How does a small protein grip a helical surface where greasy side chains sit between positive and negative charges? Covering the nonpolar atoms is generally favorable, but the charges beside them need either water or a suitable partner. That is the puzzle at this site on a HEPN domain-containing protein from Alphaproteobacteria.

The target sequence: MTRRGATKAVETGFGEGRLRIARSYLKAARLEVAMSGTGDIGNPAMSQIVNAAIAYADALTARFAGKINRADHAAVVKTMRDALGNRLPAAQASRLRSILDEKDETQYGIRAKSLPEAESLLDKLEKFAEWAEKELEV

The starting binder, with 65 residues and two helices: DKAINEAILAEIKRLHAQLMRARANGEGTPEELAELEEITMALVILLHKSRKALKRRERAQGRNQ

Co-folded model of the target and the binder:
């Protein structure tokens, strides 16, 4: 068996670059949620949250397996499990899955997401990011 | 409570606008702008926590009545 899923070996510095990008998306999401009013929709913040989670996952996968996920983002959780094994707590895998499940509706759906939905998803991202930062020794 | 959250949000908006103007006008040293952004983001995190605490308190009051 030559490849499992669509991953490939990473270039030097890829994980660090994805970590920097993840932190930038998290910062943007925090500011967007804070400054949104009751008339604003949650879709912009939620899109930033999804992108942050993907970038954190890429940083972790690159760090611990030297691989990146090149398939669609539905494979991100599997790539994380394959790369991290027992390092990946079930709660964090569940948070990541929940965040990624919002991707299609946030980007391509016709229903406006609410600010409370964005706040709830940000809470999941905050917990996932805190764990990810600790695993990356940052 | 809600009045405290509104005050924190107002300060976030003020500092963020100050940062955006300074960047647009080329004003301030990189260190000064980094400090302003750090303060702004600290208030953003505080507001998030404060909003969560208010929601928990409101649920507890409703549950106990």

Every structure and binding effect here is computed rather than measured.

The target's Leu31, Val33, Ala34, Met35 and Leu122 supply the nonpolar surface, Lys27 and Arg30 the positive charge, and Glu119 and Asp123 the negative. The starting binder meets them mostly with its second helix. All swaps are in the binder, and each mutant is built on and compared with the current lead, the best design so far.

Problem: Binder residues Glu35 and Leu46, in the second helix, make no steady contact with the target. What does E35K+L46Y do?

Solution: Computed binding goes up, and both swaps are kept. Neither new side chain settles against the target, so the contacts do not explain the gain.

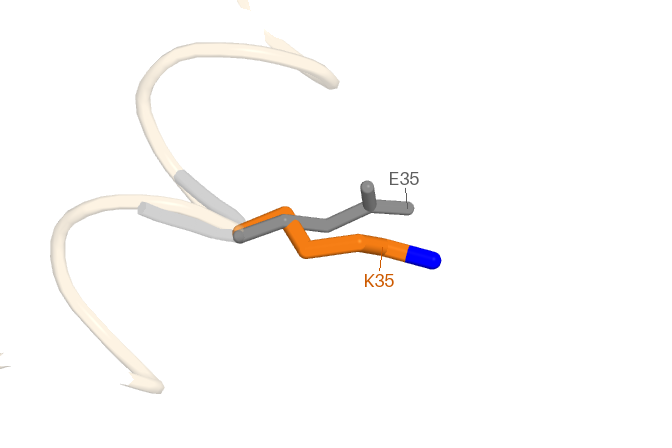
E35K, with the old side chain gray and the new one orange; target residues, blue in other close-ups, are too distant to appear. Each close-up shows one of several predicted models, with close polar atoms joined by dashes; the text goes by what most predictions agree on, which may be fewer bonds.

Problem: The binder's Glu37 forms a salt bridge with target Lys27, while its Met41 rests against target Lys27, Arg30 and Leu31. How does E37I+M41V fare?

Solution: It comes out far behind in the prediction, with no reliable placement on the target. Losing the charge pair may hurt, as may putting two beta-branched residues in a helix.

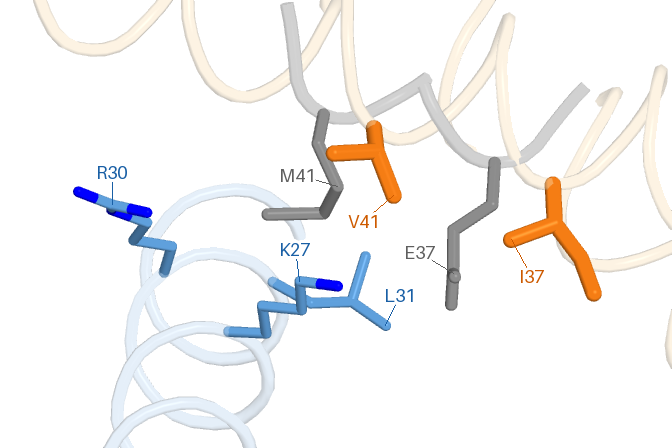
E37I+M41V, with target Lys27, Arg30 and Leu31.

Problem: Leu9, in the binder's first helix, grazes target Ala34 and Met35, and Thr40, in its second, has no steady partner. What about L9H+T40S?

Solution: Predicted affinity is much lower. The modelled complex is too uncertain to show new contacts, though both swaps remove nonpolar surface that might support the binder's fold.

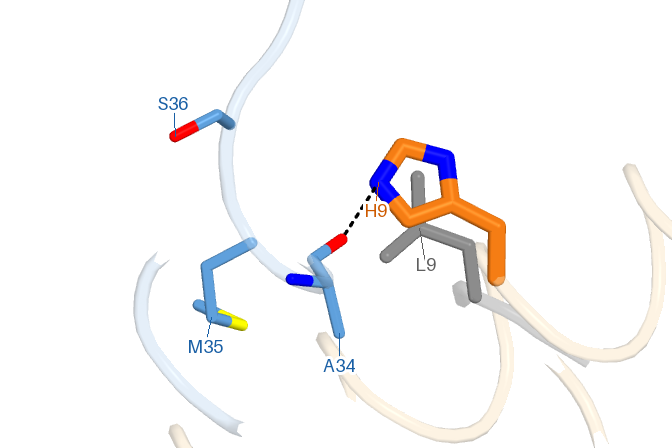
L9H, with target Ala34, Met35 and Ser36.

Problem: Binder Val44 lies against target Arg30, Leu31 and Ala34. Binder His48 touches target Leu122 and hydrogen-bonds to Asp123. What follows from V44A+H48L?

Solution: The pair is predicted to improve binding, and this mutant becomes the current lead. Ala44 only brushes Leu31 and Ala34, while Leu48 spreads across target Arg30, Val33, Ala34 and Leu122. Elsewhere, binder Lys13 reaches target Met35, and binder Arg51 stops packing against Ala34. Leucine plausibly suits this nonpolar patch, with alanine making room, but neither swap can take the credit alone.

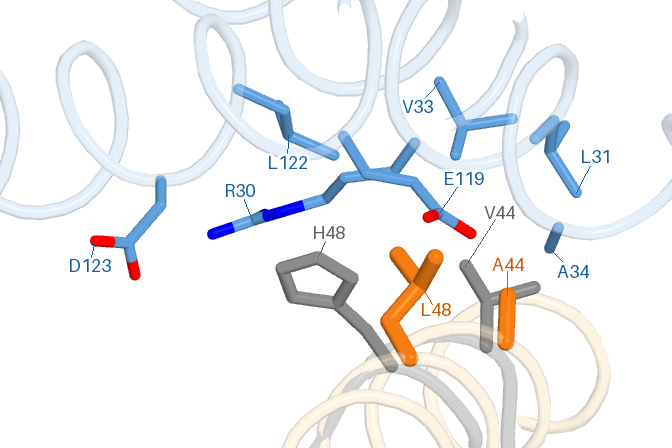
V44A+H48L, with target Arg30, Leu31, Val33, Ala34, Leu122 and Asp123.

Problem: Binder Leu48 now covers that patch, and binder Lys52 pairs with target Asp123. Where does L48E+K52M land?

Solution: Computed binding goes down sharply. Glu48 touches target Leu122 and Glu126, but its negative charge lies close to those of Asp123 and Glu126. Met52 rests on Asp123 without a salt bridge. Repulsion has probably replaced attraction.

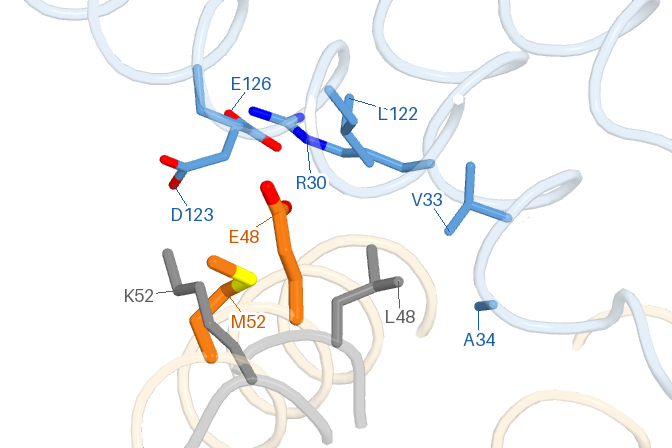
L48E+K52M, with target Arg30, Val33, Ala34, Leu122, Asp123 and Glu126.

Problem: What does L48E do alone, replacing the same patch-covering leucine while binder Lys52 stays?

Solution: It is predicted to be severely damaging. Glu48 again sits near target Glu126, and the leucine's packing is gone. Binder Glu37 also loses its packing against target Lys27, and binder Arg51 its hydrogen bond to the backbone of target Val33. This swap is enough for a large loss, likely because it trades nonpolar contact for repulsion.

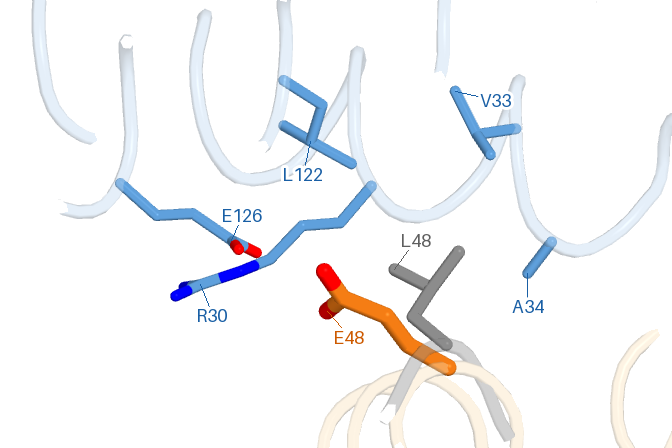
L48E, with target Arg30, Val33, Ala34, Leu122 and Glu126.

Problem: Binder Lys13 leans on target Met35, and binder Lys55 forms a salt bridge with target Glu119. How does K13F+K55Q compare?

Solution: Predicted affinity is far lower. Phe13 still meets Met35, but Gln55 finds no lasting partner, and the same Glu37 and Arg51 contacts vanish as with L48E. The missing salt bridge is a reasonable suspect, although the bulky ring could contribute.

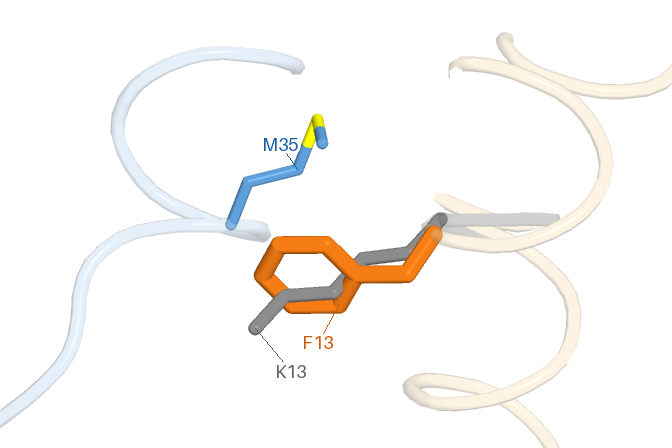
K13F, with target Met35.

Problem: Binder Met41 lies across target Lys27, Arg30 and Leu31. What happens with M41D?

Solution: Computed binding goes up greatly, making this the current lead. Asp41 stays against Lys27 and forms a salt bridge with Arg30, which binder Ala44 now touches too. A carboxylate seems to suit this positive corner better than methionine does. That apparently outweighs three lost binder-to-target contacts: the Glu37 salt bridge to Lys27, Leu48 against Leu122, and the Arg51 hydrogen bond to the Val33 backbone.

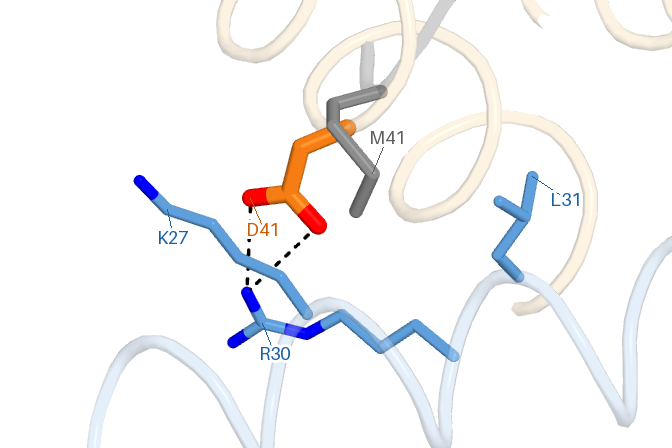
M41D, with target Lys27, Arg30 and Leu31.

Problem: Binder Glu37 still touches target Lys27, while binder Lys52 both packs and pairs its charge with target Asp123. What is the effect of E37D+K52F?

Solution: The mutant falls far behind in the prediction. Asp37 gains a salt bridge to Lys27, but Phe52 merely skims target Glu119 and Asp123. The charge pair at binder position 52 may matter more than one at 37.

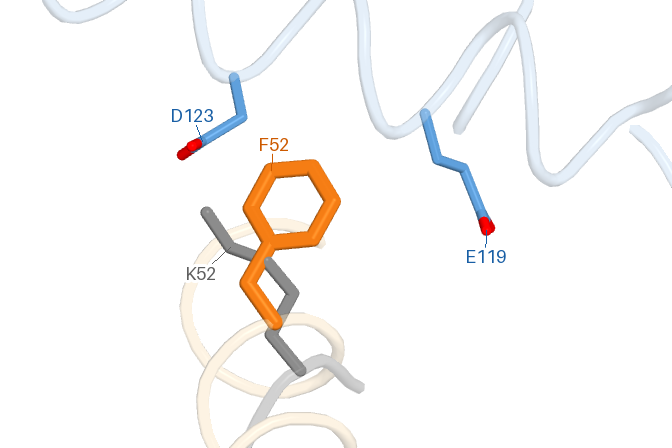
K52F, with target Glu119 and Asp123.

Problem: Binder Glu31 has no stable target contact, and binder Glu37 rests on target Lys27. What if E31Q+E37A neutralizes both?

Solution: Predicted affinity is about the same, so the current lead stays. Neither new residue holds on to the target, suggesting that Glu37 adds little in this design.

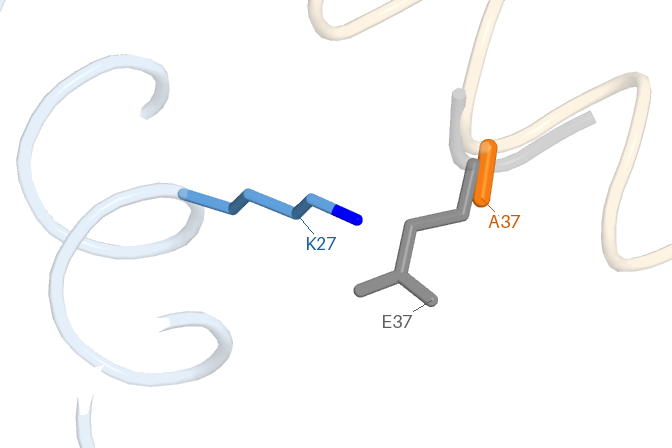
E37A, with target Lys27.

Problem: Ile4, in the binder's first helix, has no steady target partner. How does I4R+E37S do, changing it along with the glutamate beside target Lys27?

Solution: The swaps are predicted to be tolerated, with no clear gain, and are not kept. Arg4 stays off the target and Ser37 only grazes Lys27, again suggesting that the glutamate is dispensable here.

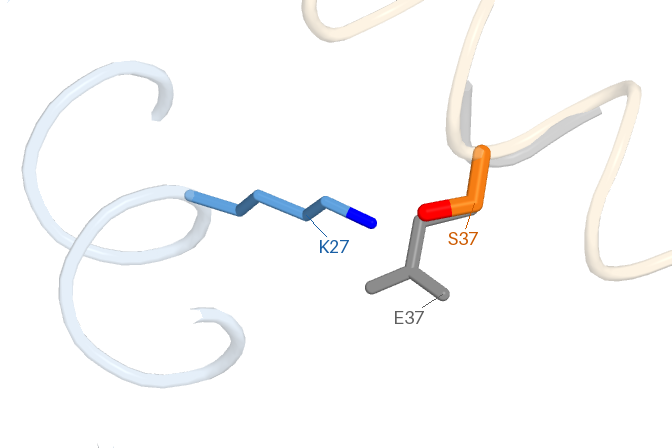
E37S, with target Lys27.

Problem: Binder Asp41 touches target Lys27 and bridges to Arg30, which binder Ala44 also contacts. What comes of D41Q+A44V?

Solution: Computed binding goes down. Gln41 lies against Lys27 and hydrogen-bonds to its backbone, while Val44 reaches target Arg30, Leu31 and Ala34. These added contacts probably fail to repay the lost salt bridge, though valine may also fit less well.

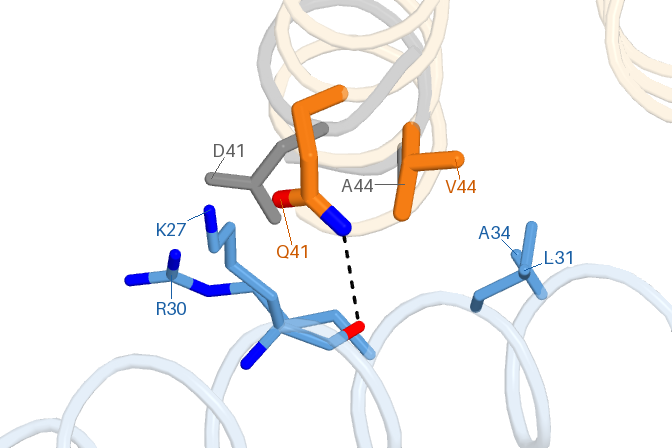
D41Q+A44V, with target Lys27, Arg30, Leu31 and Ala34.

Problem: Binder Leu48 covers target Arg30, Val33 and Ala34, and binder Arg51 hydrogen-bonds to the Ala34 backbone. What about L48M+R51I?

Solution: This is predicted to impair binding heavily. Met48 keeps the leucine's partners and adds target Leu122, whereas Ile51 has no lasting contact. That points toward the lost hydrogen bond, which an isoleucine side chain cannot make, without clearing methionine.

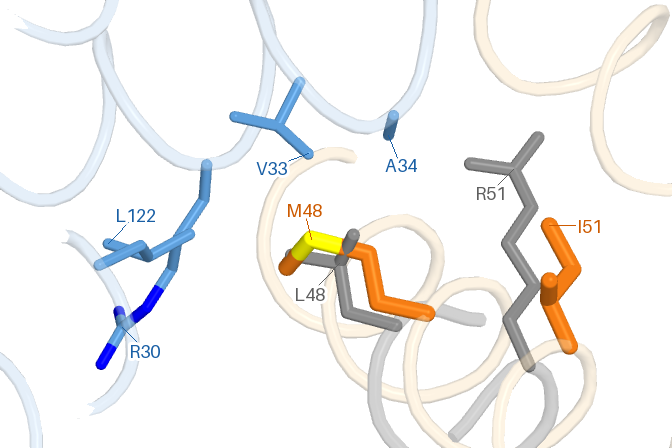
L48M+R51I, with target Arg30, Val33, Ala34 and Leu122.

Problem: In the current lead, binder Leu9 sits on target Met35, and binder Arg51 holds the backbone of target Ala34. Where does L9V+R51E finish?

Solution: It comes out behind in the prediction. The shorter Val9 just brushes Ala34, and Glu51 lies near the like charge of target Glu119. Both could be costly, even though binder Leu47 gains contact with Ala34.

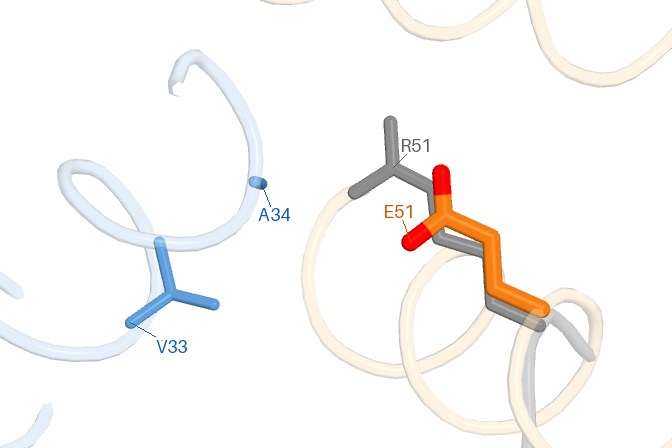
R51E, with target Val33 and Ala34.

Problem: Asn64, near the binder's C-terminus, makes no persistent target contact. Does N64P matter?

Solution: Computed binding is essentially unchanged, and the swap is left out. Pro64 has no steady partner either. Proline disrupts helices, but so close to the end there is presumably little to disrupt.

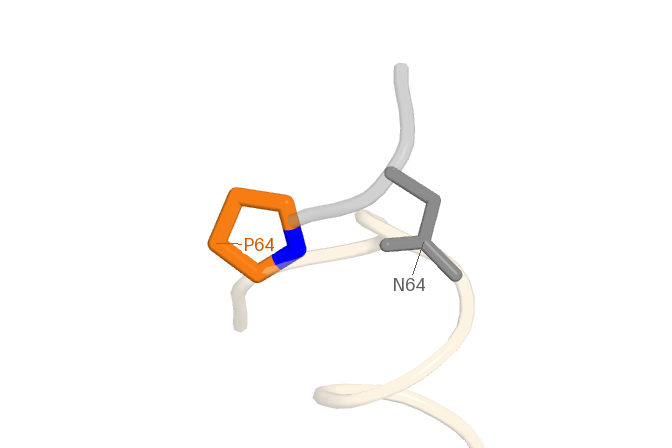
N64P, with the old binder overlaid on the new pose and no target residue near enough to draw.

Problem: Binder Leu9 contacts target Met35, and binder Lys52 forms its salt bridge with target Asp123. What does L9Y+K52H bring?

Solution: Predicted affinity is much lower. Tyr9 packs against target Ala34 and Met35 and hydrogen-bonds to the Met35 backbone, but His52 loses hold of the target. Shorter and mostly neutral, histidine is probably a poor substitute for lysine, although tyrosine's effect cannot be separated.

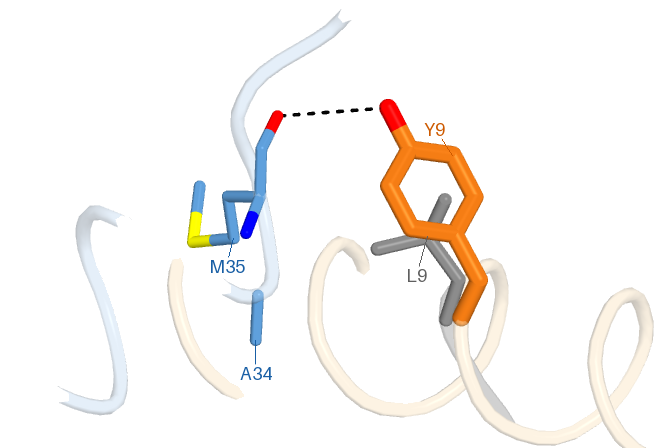
L9Y, with target Ala34 and Met35.

The best design overall carries E35K+M41D+V44A+L46Y+H48L. It comes out far ahead of the start in the prediction, with a confidently modelled interface.

Its sequence: DKAINEAILAEIKRLHAQLMRARANGEGTPEELAKLEEITDALAIYLLKSRKALKRRERAQGRNQ

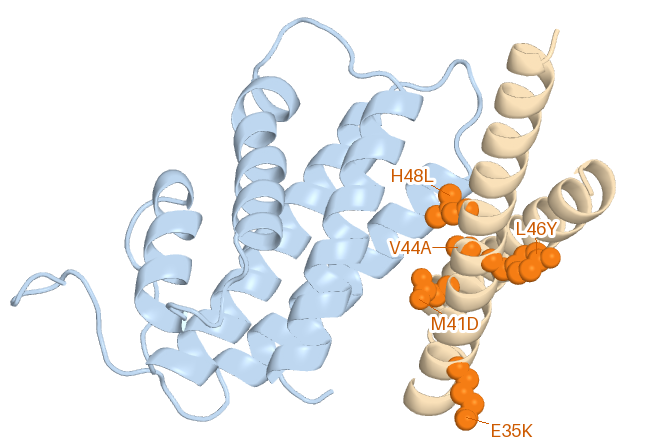
The final complex, with the target pale blue, the binder pale orange and the side chains changed from the start as orange spheres.

So what does this target want? The predictions favor a nonpolar center with matching charges on either side. The clearest evidence comes from single swaps: aspartate beats methionine at binder position 41, beside target Lys27 and Arg30, and leucine beats glutamate at binder position 48, over target Arg30, Val33 and Ala34. Between them, the binder's small Ala44 and its Ile45 rest on Arg30. Its first helix surrounds target Met35 with Leu9, Ile12, Lys13 and His16.

The predictions also favor long, positive side chains at binder positions 51, 52 and 55, reaching the target's Ala34 backbone, Asp123 and Glu119 respectively, though this evidence comes from paired swaps. With Asp41 present, binder position 37 accepts alanine or serine. They disfavor acids at binder positions 48 and 51, near the target's own acids, and mutants that give up the salt bridge to Arg30 or Asp123, even when they gain contacts elsewhere.